Scientist: The target is the KH-like domain of the GTPase Der from Rickettsia bellii: KKITTSKLNEWLNFTTEAHPLPLQKGGKRVRVKYMTQTKTRPPTFKLFSNNPEKITDSYTRYLVNNMREAFDMPGVPIRFNYIKTK

The starting design is a 76-residue minibinder: MTEEEIKKYAKELFEELKKENDGEKLIKILSDPFSRYKARFRFYEKNIGGLSPDEFNEFFKKASKFLKELLKEFQQ

Folding the sequences together gives this model.
């Protein structure tokens, strides 16, 4: 299944705004800024974050489960690859 | 959370959407996966408190079938 970058990022913004990642020491919030799909079999995504090491496995499960619901992908193996940005 | 409570929340969402939309628009919203997801997430997040992220995910998954049943009945 291929999901357009526009739909992915609309979903990402919606889902992360509802459950924001924690504020870092120094006032900067951990964010997933945007994402792209890189493969379809299995669906594989790059997620660009300012601080990916602070994104918990629990939060990743939250994102994966909500992606499955938002795009009708029940039981589909999904791969997320986090990329650190400035 | 019990199955009966989950069913009740799904019915409350359905009734709220019926109040805000005519039947054609209601069917359109609930037939499109992303539109349905947004409506479900927005309503449940607002109206259900005290769940951990994992508990919410389980609720969200389980509630899907009851909403589908309500839509099917509405279209009969």
């Amino acid at each position: 299944k291929k999901i357009t970058t526009s739909k992915l990022n609309e979903w990402l913004n919606f889902t992360t705004e509802a459950h924001p990642l924690p504020l870092q020491k120094g006032g900067k919030r951990v964010r997933v800024k945007y994402m792209t799909q890189t493969k379809t079999r299995p669906p594989t995504f790059k997620l660009f974050s300012n601080n990916p090491e602070k994104i918990t496995d629990s939060y990743t499960r939250y994102l994966v489960n909500n992606m499955r619901e938002a795009f009708d992908m029940p039981g589909v193996p999904i791969r997320f690859n986090y990329i650190k940005t400035k | 959370m019990t199955e009966e409570e989950i069913k009740k929340y799904a019915k409350e969402l359905f009734e709220e959407l019926k109040k805000e939309n005519d039947g054609e628009k209601l069917i359109k919203i609930l037939s499109d996966p992303f539109s349905r997801y947004k409506a479900r997430f927005r309503f449940y997040e607002k109206n259900i408190g005290g769940l951990s992220p994992d508990e919410f995910n389980e609720f969200f998954k389980k509630a899907s079938k009851f909403l589908k049943e309500l839509l099917k009945e509405f279209q009969q």

How does it sit?

Colleague: The structures and binding changes are all computed, with no measurement to confirm them. On binder helix 3, F34, Y37 and F41 cover a target patch around W11 and F14, while K38 and R40 form salt bridges with target E10 and E69. Helix 4 reaches target R61, N66 and E69.

Scientist: Binder R40 pairs with target E69, N57 hydrogen-bonds to N66, and F60 rests against E69. What would you expect from R40→I, N57→M and F60→R?

Colleague: Much weaker binding, likely. No reliable pose emerges. Losing the polar links may matter, but the substitutions can't be judged separately.

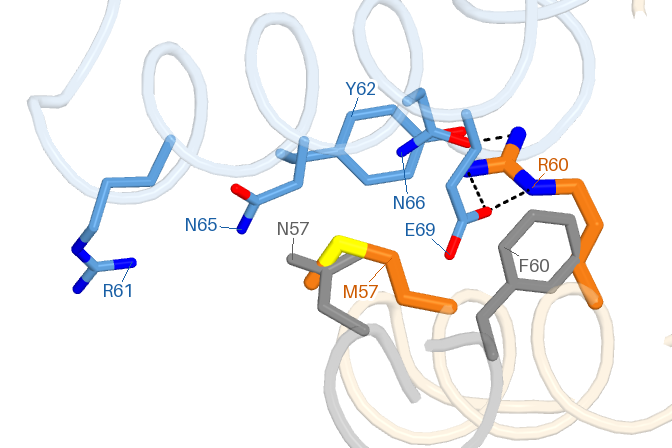
F60→R and N57→M near target N66 and E69, with old side chains gray, new ones orange and target residues blue. Here and below, any dashes link polar atoms that lie close in one sampled model; the description keeps to bonds found in a majority of the models.

Scientist: Binder Y37 touches target W11, F14, E69 and A70 and hydrogen-bonds to T15 and N66. Does Y37→K reduce predicted affinity?

Colleague: Yes, sharply, and the pose becomes uncertain. Lysine probably can't replace a broad ring against that aromatic patch.

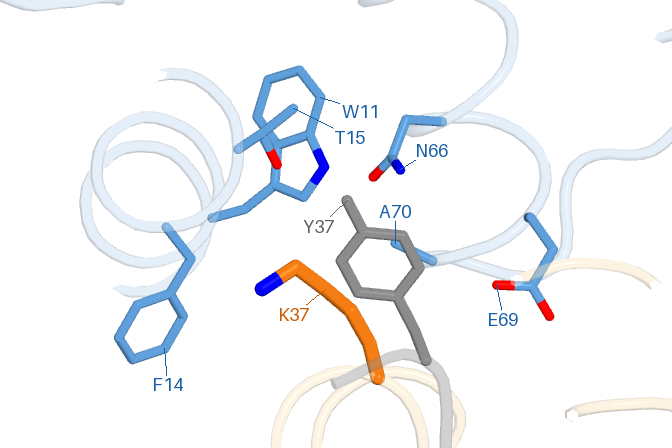
Y37→K beside target W11, F14 and N66.

Scientist: Is binding gained or reduced with F60→A, which removes the ring lying against target E69?

Colleague: Reduced, in the prediction. Alanine hardly reaches E69, and binder Y37 loses that contact too, so bulk here may support neighboring packing.

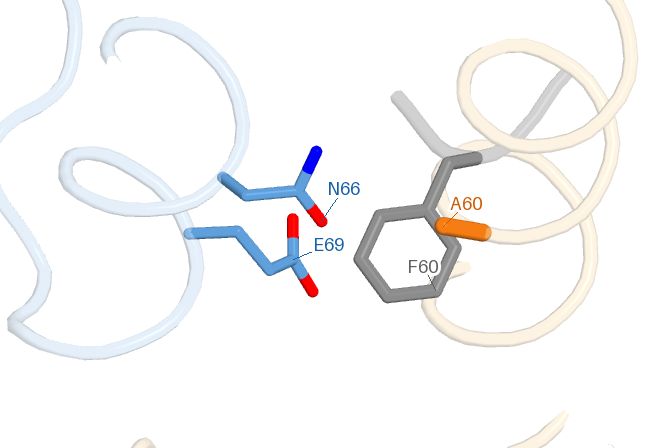
F60→A near target N66 and E69.

Scientist: Binder Y37 sits on the aromatic patch, R40 pairs with target E69, and E45 grazes A18. Should I expect Y37→F, R40→Q and E45→L to boost binding?

Colleague: No, expect a steep decline, with no dependable pose. Removing tyrosine's hydrogen-bonding hydroxyl is one possible cause.

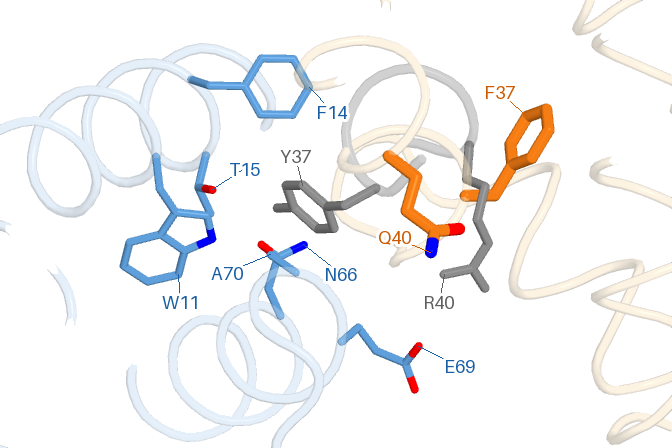
Y37→F and R40→Q near target W11, N66 and E69.

Scientist: Binder K38 pairs with target E10 and leans on F14. What would you expect from K38→R?

Colleague: Much stronger binding, probably, making this the current lead. Arginine keeps both contacts, and its flat, charged end may suit them better. Binder P33 gains target F71 and F34 gains K7, though some contacts go, including Y37's bond to target T15.

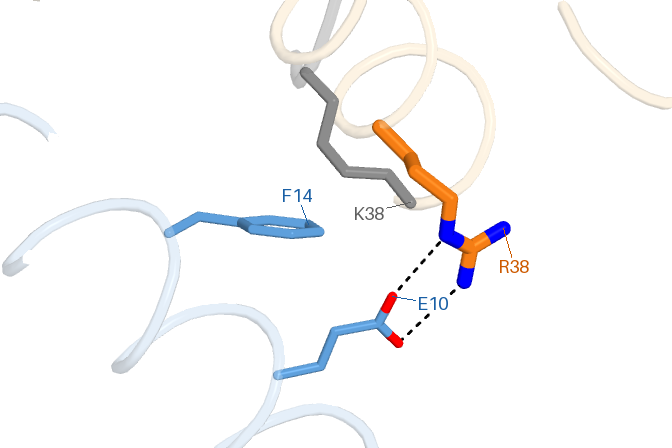
K38→R beside target E10 and F14.

Scientist: Binder F41 now rests on target F14. Does F41→K reduce affinity?

Colleague: No, predicted affinity rises, and K41 joins R38 in the current lead. Lysine still touches F14 and adds a salt bridge to target E10. That may help, as may binder E45 no longer crowding the like-charged target E17.

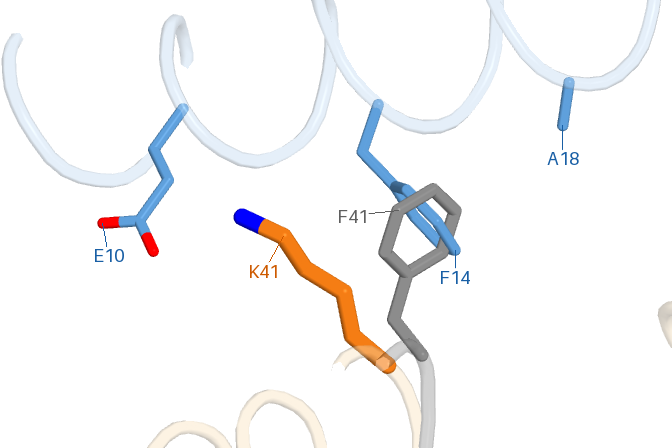
F41→K near target E10, F14 and A18.

Scientist: Binder K68, on helix 4, only brushes target D72. Is binding gained or reduced with K68→H?

Colleague: Greatly reduced, as modelled. Histidine makes no lasting target contact, but the contacts don't explain so large a drop.

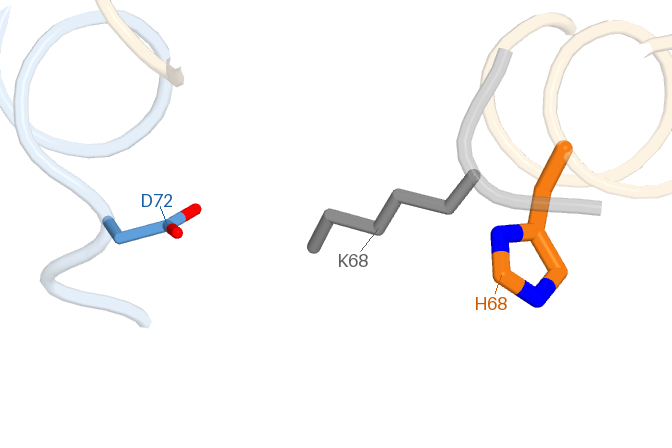
K68→H near target D72.

Scientist: On helix 4, P53 and F56 touch target H19 and Y62, F56 also meets F14 and A18, and N57 hydrogen-bonds to N66 and Y62's backbone. Should I expect P53→M, F56→Y and N57→S to boost binding?

Colleague: No, expect a decline. Methionine keeps proline's partners, but tyrosine disengages and serine merely touches target N65. The losses at 56 and 57 are plausible causes.

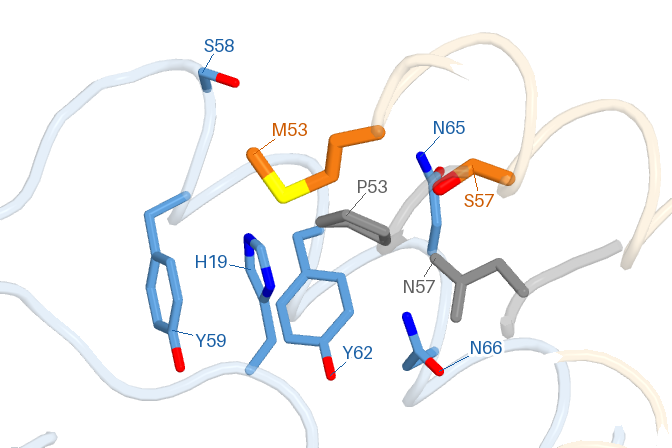
P53→M and N57→S near target H19, Y62 and N65.

Scientist: Binder Y37 bonds to target N66, K41 pairs with E10, and P53 meets H19 and Y62. What would you expect from Y37→F, K41→Q and P53→F?

Colleague: Much weaker binding, likely. Most packing survives and F53 adds target Y59, but that apparently can't offset losing the hydrogen bond and salt bridge.

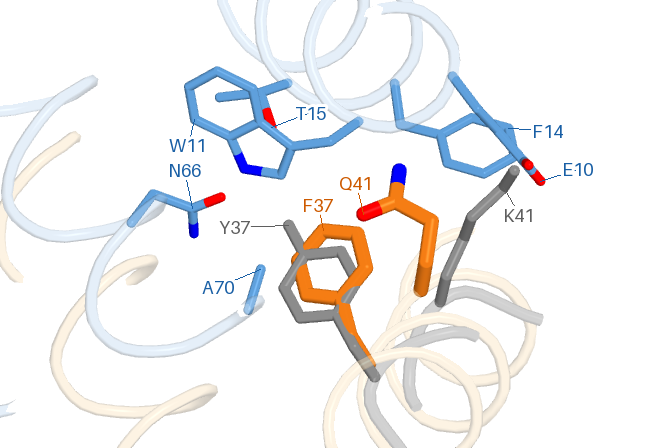
Y37→F and K41→Q near target E10, F14 and N66.

Scientist: Binder F34 nestles among target K7, E10, W11, A70 and F71. Does F34→D reduce predicted affinity?

Colleague: Yes, severely. Only a glancing contact with K7 remains. A short, charged side chain probably can't fill this largely hydrophobic site.

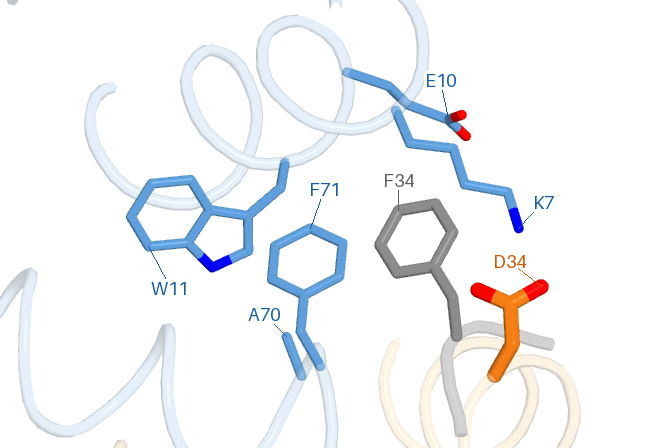
F34→D among target K7, W11 and F71.

Scientist: Binder R40 pairs with target E69, P53 meets H19 and Y62, and N57 bonds to Y62 and N66. Is binding gained or reduced with R40→M, P53→F and N57→H?

Colleague: Heavily reduced in the prediction, with no trustworthy pose. Histidine may not fit asparagine's hydrogen-bond geometry, though this design doesn't isolate that.

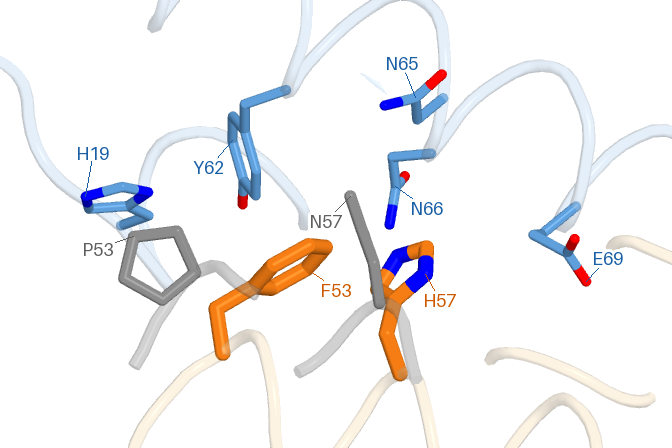
N57→H and P53→F near target H19, Y62 and N66.

Scientist: Binder K41 touches target E10 and F14. Should I expect K41→H to boost binding?

Colleague: No, expect a large decline. Only the F14 contact stays. Histidine presumably offers neither lysine's dependable charge nor phenylalanine's hydrophobic surface.

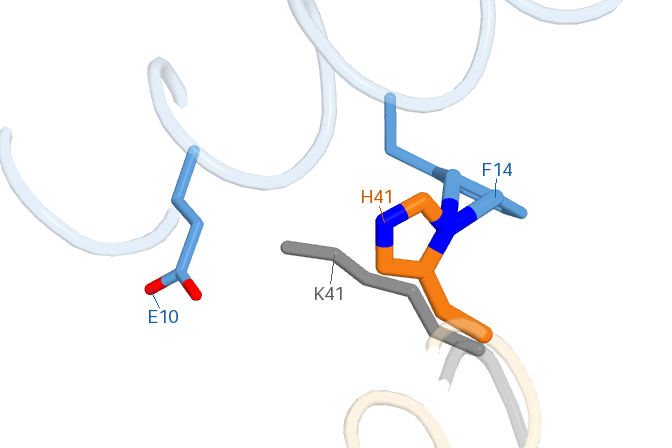
K41→H beside target E10 and F14.

Scientist: Binder K41 bridges to target E10, P53 meets H19 and Y62, and F60 now touches F14. What would you expect from K41→F, P53→M and F60→M?

Colleague: Stronger binding, probably, and all three enter the current lead. F41 lies on target F14 without the bridge, M53 adds Y59, and M60 skims E69. Binder F34 gains target F14 and a backbone hydrogen bond to A70. Broader packing may explain it, but no single substitution earns the credit.

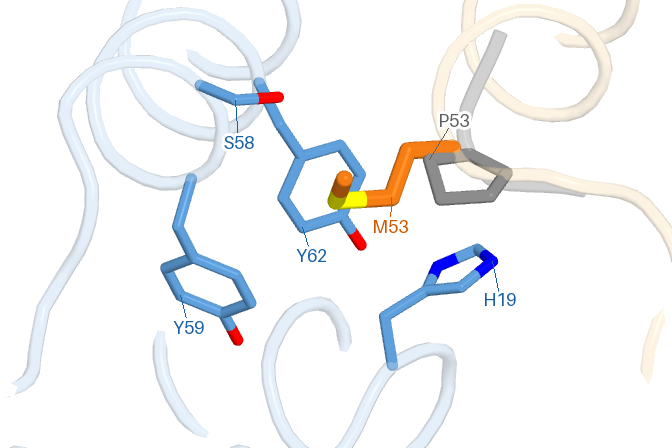
P53→M near target H19, Y59 and Y62.

Scientist: Binder R40 still pairs with target E69. Does R40→M alone reduce affinity?

Colleague: No, predicted affinity stays about level, and the current lead keeps R40. Methionine finds no stable partner, suggesting this salt bridge contributes little.

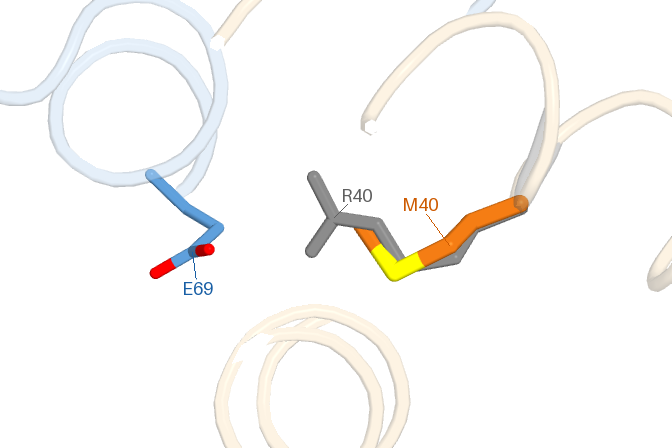
R40→M near target E69.

Scientist: Binder R38 pairs with target E10, F41 covers F14, and the loop backbone at L51 bonds to H19. Is binding gained or reduced with R38→E, F41→G and L51→K?

Colleague: Predicted binding is greatly reduced. E38 faces the negative E10, while glycine and lysine scarcely reach F14 and H19. Repulsion and lost contacts probably combine.

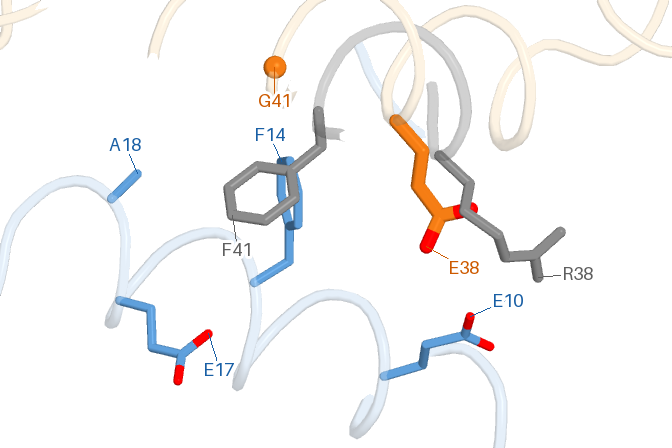
R38→E and F41→G near target E10 and F14.

Scientist: Binder F56 lies against target A18, H19 and Y62. Should I expect F56→Q to boost binding?

Colleague: No, expect a decline. Glutamine hydrogen-bonds to H19, which seems a poor trade for the ring's packing.

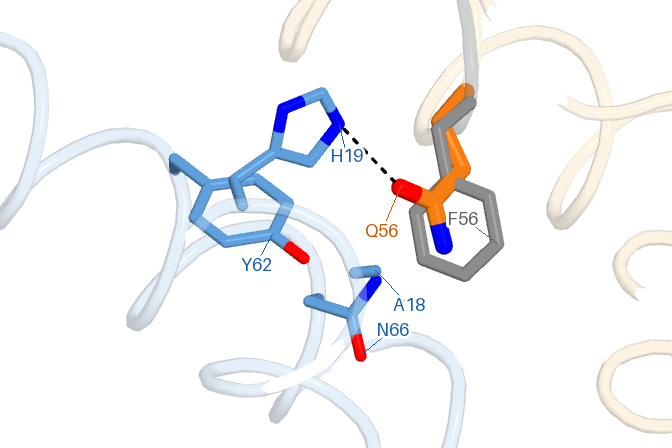
F56→Q beside target A18, H19 and Y62.

Scientist: Binder F34 and Y37 cover target W11 and F14, and M60 skims E69. What would you expect from F34→K, Y37→W and M60→H?

Colleague: Much weaker binding, likely, without a convincing pose. Charge at 34 and extra bulk at 37 could both disrupt the fit.

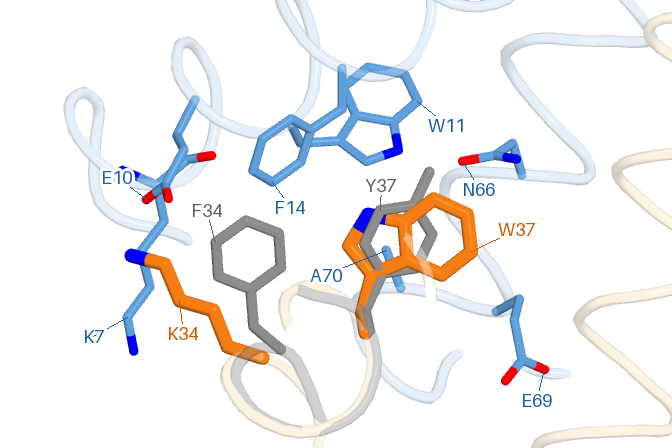
Y37→W and F34→K laid onto the earlier design's pose, near target W11 and F14.

Scientist: Binder P33 touches target F71 and D72, loop residue S52 grazes H19, and F56 meets A18, H19 and Y62. Do P33→L, S52→L and F56→R reduce predicted affinity?

Colleague: Yes, drastically, leaving the placement uncertain. Putting charge into F56's packing site may contribute, though the other substitutions could too.

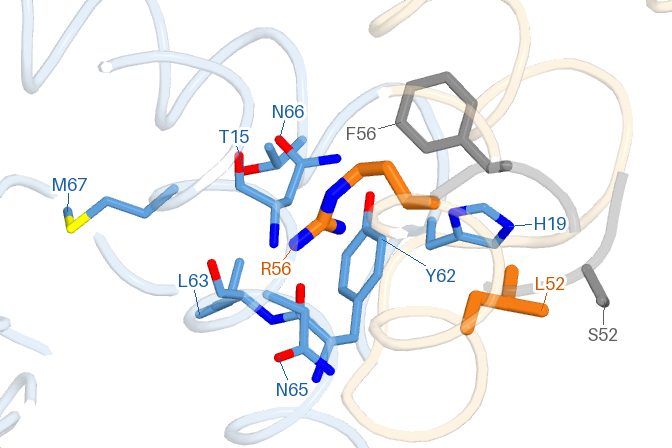
F56→R and S52→L laid onto the earlier design's pose, near target H19 and Y62.

Scientist: Which design is best overall?

Colleague: The one carrying K38→R, P53→M and F60→M, with phenylalanine restored at 41. It has a confidently modelled interface and is predicted to bind far better than the start: MTEEEIKKYAKELFEELKKENDGEKLIKILSDPFSRYRARFRFYEKNIGGLSMDEFNEFMKKASKFLKELLKEFQQ

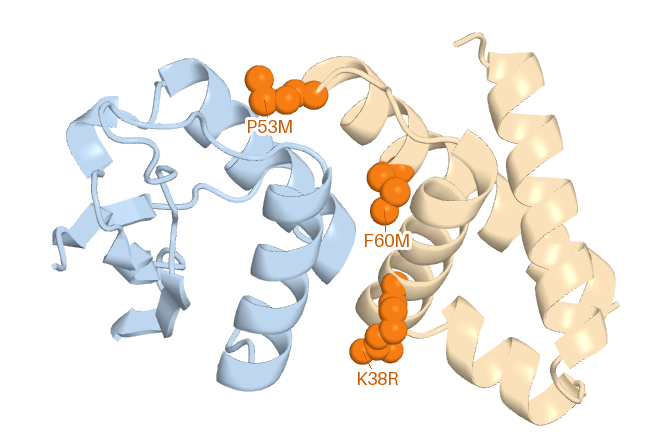
The final complex, with the target pale blue, the binder pale orange and side chains that differ from the start as orange spheres.

Scientist: What does this target want from a binder?

Colleague: On helix 3, the predictions favor phenylalanine at 34 and tyrosine at 37 over target W11 and F14, with the tyrosine also bonding to N66. They favor arginine at 38 beside target E10, and phenylalanine or lysine at 41. On helix 4, they favor phenylalanine at 56 against target H19 and Y62. Methionines at 53 and 60 and a hydrogen-bonding asparagine at 57 also fit, though that evidence comes from combined substitutions. The salt bridge at 40 looks dispensable.

They argue against swapping the binder's rings at 34, 37 or 56 for charged or polar chains, placing an acid opposite target E10, shrinking 60 to alanine, or putting histidine at 41 or 68.